# Tuning an antibody Fv against a MoaD/ThiS family protein

The starting design is an antibody Fv set against a MoaD/ThiS family protein from *Xylanibacillus composti*, or possibly one domain of it.

Target sequence: MKVMFSANGKLREALKGDVELYIEASSCSLHDAIRLVGEQLQPGQRDLLLDEDQHTVHQHILLAVNDEMVTEDEWLRDGDRISVLMPMAGG

Starting design: VH: EVQLVESGGGLVQPGGSLRLSCAASGFDEEQPKMSWVRQAPGKGLEWVATIQVIRGKIYYLDSVKGRFTISRDSSKNTLYLQMNSLRAEDTAVYYCAPRPFLQGSYWGQGTLVTVSS VL: DIQMTQSPSSLSASVGDRVTITCKASQNIIIVLAWYQQKPGKAPKTLIYLASNLNTGVPSRFSGSGSGTDFTLTISSLQPEDFATYFCLQLFSKDWTFGQGTKVEIK

Modelled complex:
């Protein structure tokens, strides 16, 4: 399946724009898709997205699929548009 | 340039029907969500309906469920609101608003629906 | 559904004044809140998205803050073009809810 991954702020810079993610499955969890995107980041940049243990997305990060608020347990389908948003408050 | 043009409003009697249209142009990419929002004269804003374009999920304000139908023509990038069994309390300016969630949403000029005997 | 309570419902202010408008959500919406400006006879205009992010083309005298249930829109130095009605909107749930609006009038 194919999904589009979008972010804002420093995370968007680290990803160098939007990311098309190709997954050899008919569906997967948002958690697993985010871990796959994290593998494209430099080790020092991965902490923008993932907890130090890299088991969960940081709690301050907002997740949306097709502009609806979701948790990382959300199941993805072909064509889904994923948004990962950092609050713009510094820090 | 992004443009949203609503049309199809007018004067209708209670129990009547109208079909609103919103023609969208100038977007760089397909909008994942499109919504209708209304404003009664001298009142605040009220969300009416949303269609999620990619998965086809549809949500309605409780008071319009069963009377209103949101739909989209994928070939024309046009949003519709079919309004049946209209009531006086449906009198409002109706706006379409794609993607209000993230970057600044765009609003059309609205189309007035007046339900009066 | 999530109720949004806006305060005040109206205020009078002079050019140059600092104006503060608040919104309270009936439950935690994190930062999933937007602010809109509406002038008479015109469509709403987006000012702030995700509680604190300034929309493109919006003057820097506008700012948004808050998280959870309490949110604030601030105009640091009111200008003649800022006399309008301001609304908050929660987008956290499927059933979007607007605040009732705050009318800012010239003193």
């Amino acid at each position: 399946m194919k999904v589009m991954f979008s972010a804002n702020g420093k995370l968007r810079e680290a990803l160098k724009g939007d990311v098309e993610l190709y997954i050899e499955a008919s569906s997967c969890s948002l958690h697993d898709a985010i871990r796959l995107v994290g593998e494209q980041l430099q080790p020092g940049q991965r902490d923008l997205l993932l907890d130090e243990d890299q088991h969960t997305v940081h709690q301050h990060i907002l997740l949306a699929v097709n502009d609806e608020m979701v948790t990382e347990d959300e199941w993805l389908r072909d064509g889904d548009r994923i948004s990962v948003l950092m609050p713009m408050a510094g820090g | 340039e992004v443009q949203l043009v609503e049309s199809g409003g007018g004067l209708v009697q209670p129990g009547g029907s109208l079909r609103l249209s919103c023609a969208a142009s100038g977007f760089d990419e397909e909008q994942p969500k499109m919504s209708w929002v209304r404003q009664a004269p001298g009142k605040g804003l009220e969300w009416v309906a949303t269609i999620q374009v990619i998965r086809g999920k549809i949500y309605y304000l409780d008071s319009v469920k069963g009377r209103f139908t949101i739909s989209r023509d994928s070939s024309k990038n046009t949003l519709y609101l079919q309004m049946n069994s209209l009531r006086a309390e449906d009198t409002a300016v109706y706006y379409c608003a794609p993607r209000p969630f993230l970057q600044g949403s765009y609003w059309g000029q609205g189309t007035l629906v007046t339900v009066s005997s | 559904d999530i109720q949004m309570t806006q305060s005040p419902s109206s205020l009078s202010a002079s050019v140059g004044d600092r104006v503060t408008i608040t919104c309270k959500a009936s439950q935690n919406i994190i930062i999933v809140l937007a602010w809109y400006q509406q002038k008479p006879g015109k469509a709403p205009k987006t000012l702030i998205y995700l509680a604190s992010n300034l929309n493109t083309g919006v003057p820097s005298r506008f700012s948004g803050s808050g998280s959870g249930t309490d949110f604030t829109l601030t105009i640091s130095s009111l200008q003649p073009e800022d006399f309008a009605t301001y609304f908050c909107l929660q987008l956290f749930s499927k059933d979007w809810t607007f605040g009732q609006g705050t009318k800012v009038e010239i003193k």

All structures and binding outcomes here come from computation, not measurement. Binder residues carry H: for the heavy chain or L: for the light, and unprefixed residues belong to the target. Numbering is sequential along each chain.

CDR-H1 and CDR-H2 face a polar stretch that includes N66, D67, E68 and R81, while H:R55 forms salt bridges with E74 and D80. CDR-H3 and the light chain lie against the more hydrophobic L62, A64, M69, L85 and P87. Each variant is made from, and compared with, the best design so far, called the baseline.

## H:F101L + L:I31F

Q: H:F101 in CDR-H3 rests on A64, D67, M69 and L85, and L:I31 in CDR-L1 on L62 and P87. Would this variant outcompete the starting design for the target?

A: Yes, it is predicted to, and it becomes the baseline. H:L101 gives up only A64. L:F31 adds L85 and M86, and H:L102 now reaches S6 and A7. The broad ring plausibly covers more hydrophobic surface while the smaller leucine lets CDR-H3 settle, but the two effects cannot be separated.

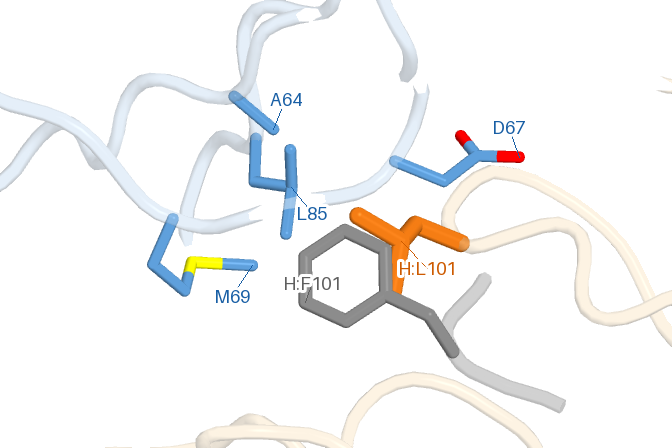
H:F101L beside A64, D67, M69 and L85, with the old side chain gray, the new one orange and target residues blue. Only one of the repeated predictions is pictured each time, with dashes for its possible hydrogen bonds; the description keeps to bonds found in a majority of the models.

## L:L50F + L:F92Q

Q: L:L50 in CDR-L2 touches L85, and L:F92 in CDR-L3 touches M69. Do these substitutions make a better or a worse binder?

A: A far worse one, by prediction. The variant finds no reliable placement on the target. The ring may crowd L85, or glutamine may be too polar a partner for M69.

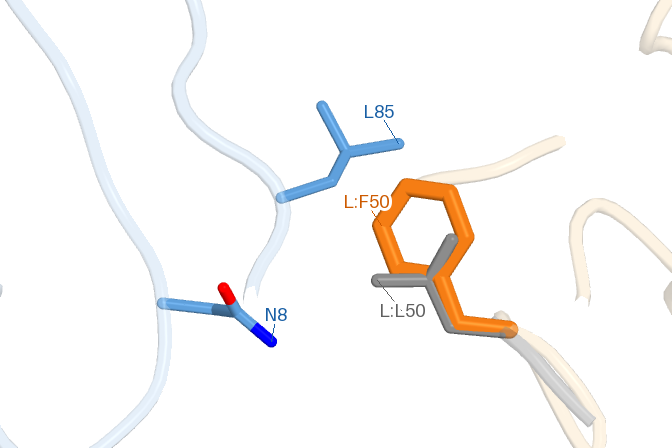
L:L50F near N8 and L85, with the variant laid onto the earlier design's pose.

## H:L102Y

Q: H:L102 in CDR-H3 nestles against S6, A7, N8, S83 and L85. Would tyrosine here change how the binder holds the target?

A: Yes, binding is expected to weaken. H:Y102 trades that packing for a hydrogen bond to S83. H:R99 gains a salt bridge with D67, but H:K33 and H:K57 lose theirs with E68. The long, polar-tipped ring probably fits poorly and shifts the neighbouring loops.

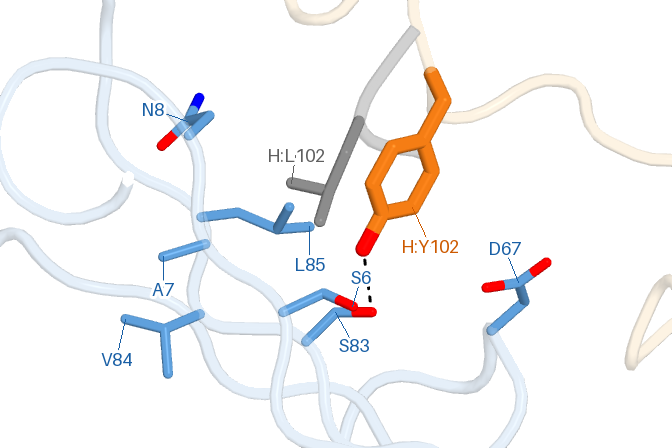
H:L102Y with target residues including S6, A7, N8, S83 and L85.

## H:L101D

Q: H:L101 lies against D67, M69 and L85. With aspartate there, does the variant lose or gain affinity?

A: It loses a great deal of predicted affinity, and no dependable pose emerges. A carboxylate would likely be repelled by D67 and costly to bury beside methionine and leucine.

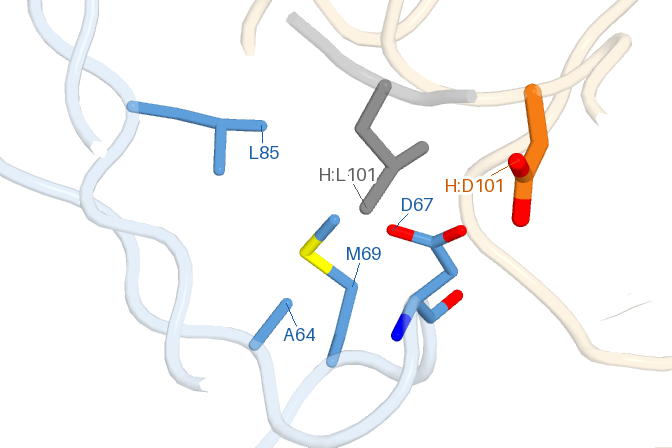
H:L101D near A64, D67, M69 and L85, with the variant superimposed on the earlier design's pose.

## L:V32S

Q: L:V32 in CDR-L1 leans on M69. Does the serine version improve on the baseline?

A: No, modelled binding declines. L:S32 touches L62 instead, H:L102 leaves S6 and A7, and H:K33 loses its salt bridge with E68. Valine's nonpolar bulk may help hold the whole interface in register.

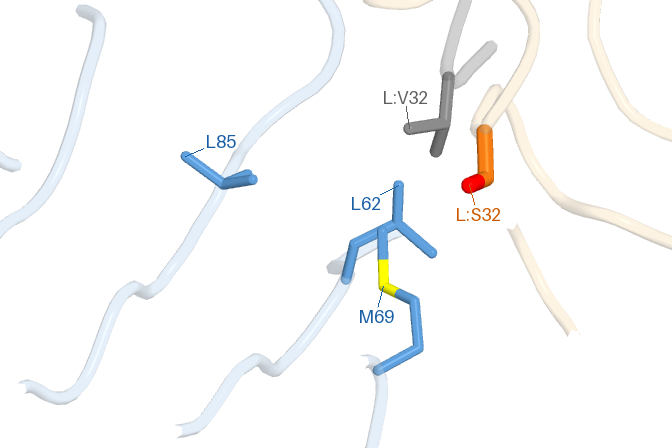
L:V32S alongside L62, M69 and L85.

## L:L50A

Q: This substitution shortens L:L50, which touches L85. Would the variant outcompete the baseline?

A: No, it would be expected to lose. L:A50 makes no lasting contact, and L:F92 slips off M69. Alanine is probably too short to reach L85.

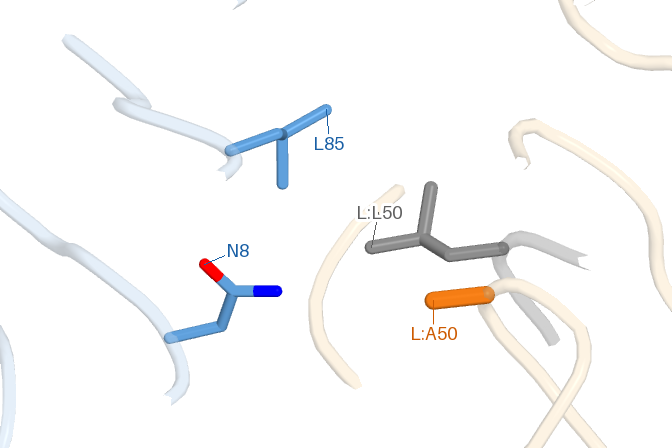
L:L50A beside N8 and L85.

## H:E29Y + H:G56D

Q: H:E29 in CDR-H1 forms a salt bridge with R81 but sits near the like-charged D18. H:G56 in CDR-H2 has no regular contact. Is the result a better or a worse binder?

A: A better binder in the prediction, and the new baseline. H:Y29 lies against R81, H:D56 makes no consistent contact, and H:L101 and L:F92 leave M69. Tyrosine plausibly removes the repulsion from D18 while offering arginine a flat surface, though H:D56 could contribute indirectly.

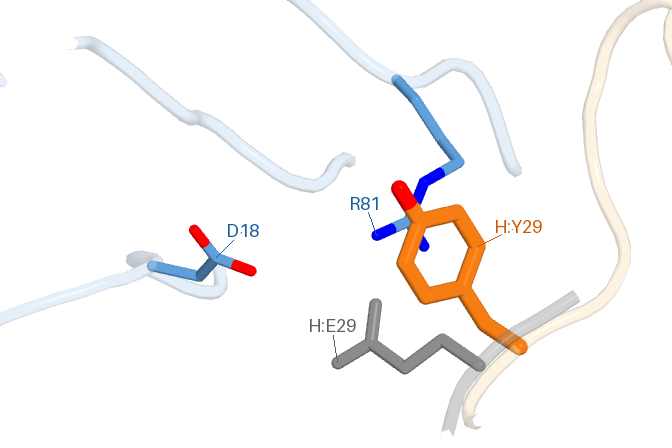
H:E29Y with D18 and R81.

## H:Y29M + H:L101F

Q: H:Y29 rests on R81, and H:L101 on D67 and L85. Would methionine and a return to phenylalanine alter binding?

A: Yes, it is computed to be much weaker. H:M29 only grazes R81. H:F101 recovers A64 and M69, but H:L102 loses S83. The ring may displace its neighbour, or methionine may partner arginine poorly. Either way, a residue can touch more of the target in a design that fares worse.

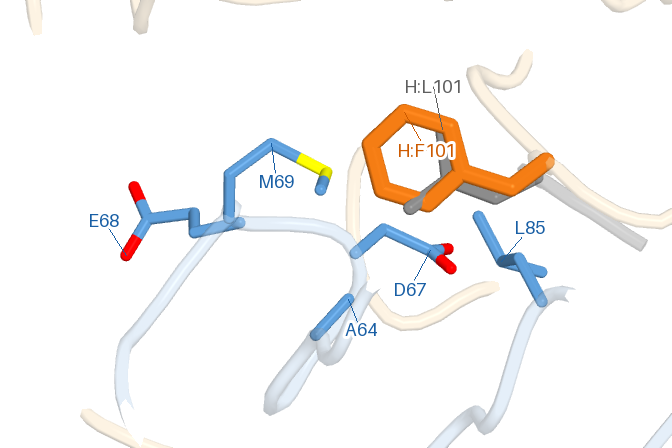
H:L101F among A64, D67, E68, M69 and L85.

## H:L102I

Q: Here an isomer replaces H:L102, which meets S6, A7, N8, S83 and L85. Is affinity lost or gained?

A: Predicted affinity is lost. H:I102 keeps S6, A7 and L85 but misses N8 and S83. Isoleucine branches closer to the backbone, so shape seems to matter here as well as hydrophobicity.

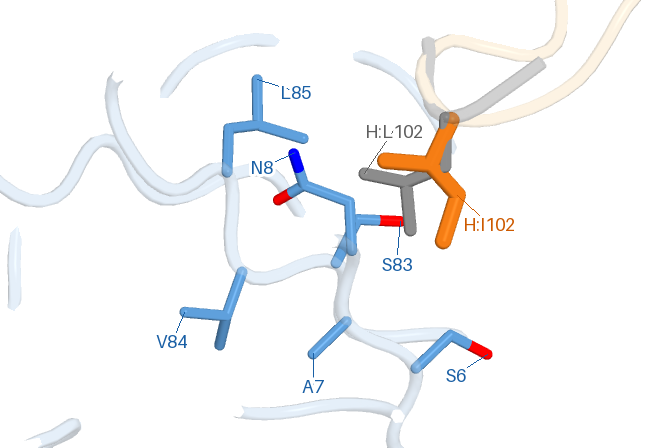
H:L102I against S6, A7, N8, S83, V84 and L85.

## H:I54F + H:L102G

Q: H:I54 in CDR-H2 touches N66, and H:L102 occupies its site between S6, A7, N8, S83 and L85. Does this version bind better than the baseline?

A: No, predicted binding falls sharply, with no trustworthy pose. Glycine would leave the leucine's site empty and loosen the loop, though the larger ring near N66 may share the blame.

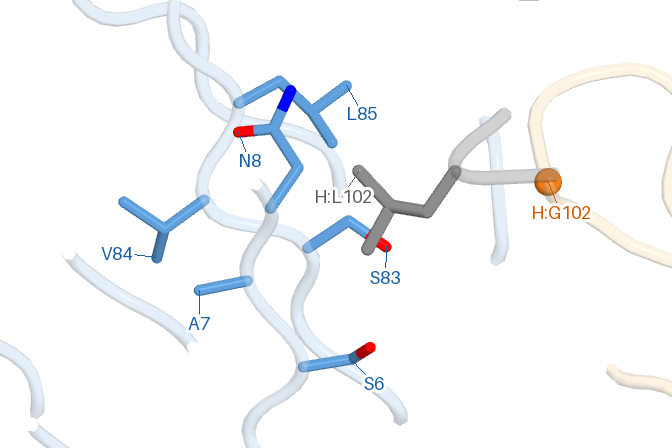
H:L102G with S6, A7, N8, S83, V84 and L85.

## H:L102F + L:L91Y

Q: H:L102 has those same partners, and L:L91 in CDR-L3 just brushes M69. Would aromatic rings at both positions outcompete the baseline?

A: No, the variant is predicted to lose by a wide margin. H:F102 keeps all but N8, and L:Y91 has no stable contact. Hydrogen bonds to D67 appear, but H:R55 loses its salt bridge with E74 and L:I30 leaves L62. Added bulk at either position may tilt the binder.

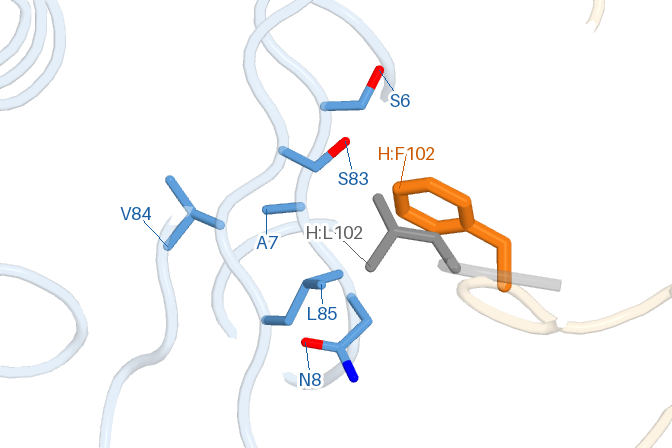
H:L102F next to S6, A7, N8, S83, V84 and L85.

## L:N53T

Q: L:N53 in CDR-L2 is only just in touch with N8. Does threonine make the binder better or worse?

A: Better, as modelled, so this substitution joins the baseline. L:T53 lightly brushes M88 instead. Such faint contacts do not explain the gain.

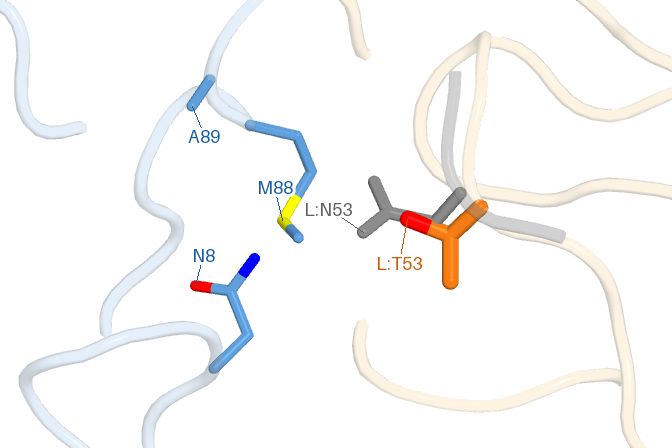
L:N53T near N8, M88 and A89.

## H:Q31D + H:P100S

Q: H:Q31 in CDR-H1 makes no persistent contact, and H:P100 in CDR-H3 skims D67. Would this variant bind any differently?

A: No, it is expected to bind about the same, and the baseline stays. H:D31 grazes R81, and H:S100 still skims D67. H:K33 and H:R99 gain hydrogen bonds to the backbone of N66 and D67 respectively, while H:Q52 loses its bond to E68 and some nearby packing goes. These exchanges may cancel out.

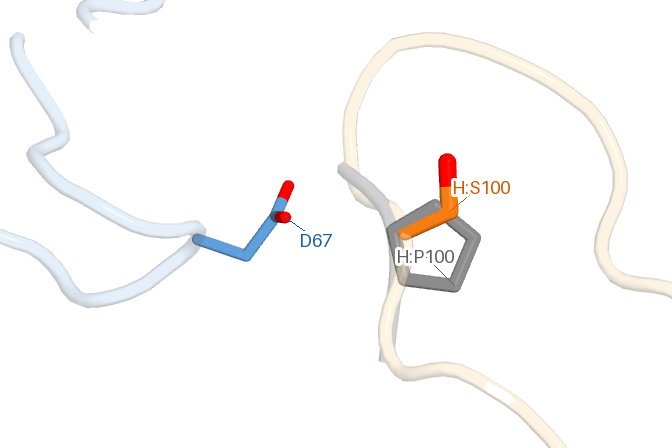
H:P100S beside D67.

## H:E30D + H:Q52N

Q: H:E30 in CDR-H1 has no settled contact, while H:Q52 in CDR-H2 rests on N66 and hydrogen-bonds to E68. Does shortening both cost or add affinity?

A: It costs predicted affinity. H:D30 likewise finds no partner, and H:N52 bonds to the backbone of N66 instead of reaching E68. The shorter amide is a plausible cause, although it is not tested alone.

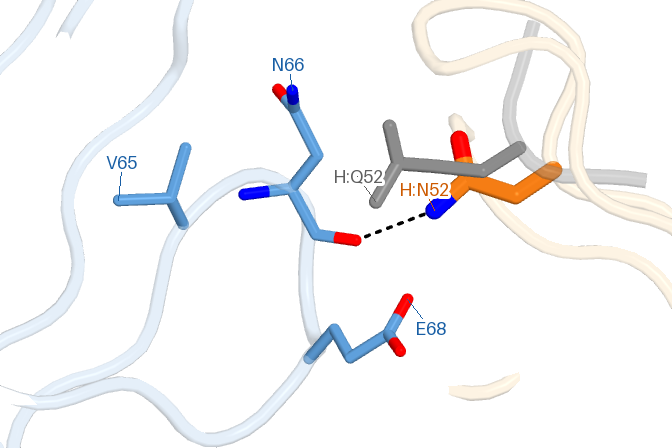
H:Q52N with V65, N66 and E68.

## H:P32G

Q: H:P32 in CDR-H1 sits against N66 and R81. Does glycine improve binding over the baseline?

A: No, computed binding declines. H:G32 merely brushes D67, and H:Y29 loses R81, which H:Q31 and H:I54 touch instead. Proline probably supplies both a packing surface and the stiffness that positions the tyrosine.

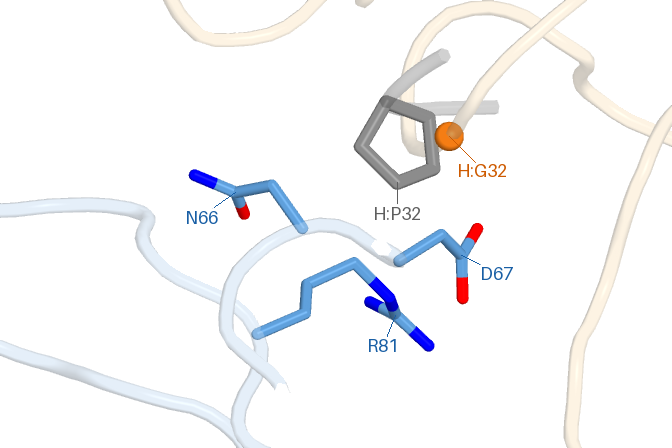
H:P32G near N66, D67 and R81.

## The resulting design

The best design overall carries H:E29Y + H:G56D + H:F101L + L:I31F + L:N53T. It is predicted to bind far better than the start, with moderate confidence in the modelled interface.

Final design: VH: EVQLVESGGGLVQPGGSLRLSCAASGFDYEQPKMSWVRQAPGKGLEWVATIQVIRDKIYYLDSVKGRFTISRDSSKNTLYLQMNSLRAEDTAVYYCAPRPLLQGSYWGQGTLVTVSS VL: DIQMTQSPSSLSASVGDRVTITCKASQNIIFVLAWYQQKPGKAPKTLIYLASTLNTGVPSRFSGSGSGTDFTLTISSLQPEDFATYFCLQLFSKDWTFGQGTKVEIK

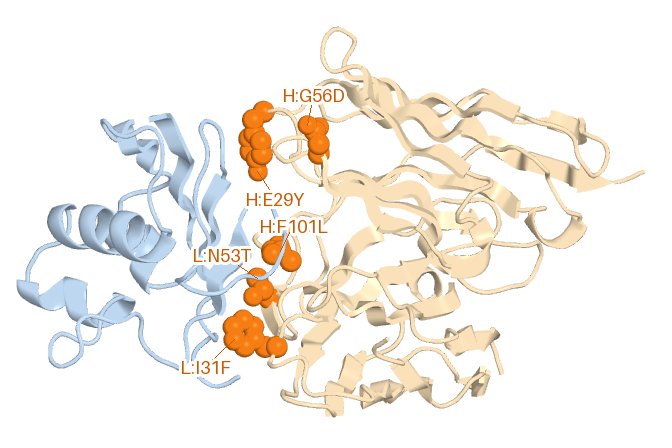
The whole final complex, with the target pale blue, the binder pale orange and the side chains that differ from the start as orange spheres.

## What this target wants from a binder

The predictions favor snug hydrophobic contact around L85. Leucine is the preferred residue at H:102, against S6, A7, N8, S83 and L85, and at H:101, between D67 and L85. The aromatic L:F31 spans L62, L85, M86 and P87, with L:I30 also on L62. The nonpolar L:V32 and L:L50 appear worth keeping, and L:T53 is favored for reasons that remain unclear.

On the polar side, the favored design sets H:Y29 and the rigid H:P32 against R81. H:K33, H:Q52 and H:Y59 offer charge or hydrogen bonds to E68, H:I54 rests on N66, and H:R55 pairs with E74 and D80. Several of these are never varied alone, so their individual importance is uncertain.

The predictions disfavor a negative charge at H:101, small side chains at H:32, L:32 and L:50, and every replacement tried for H:L102. With less certainty, since these come from paired substitutions, they also disfavor an acid near D18, a shorter amide at H:52, and rings at H:101 or L:50.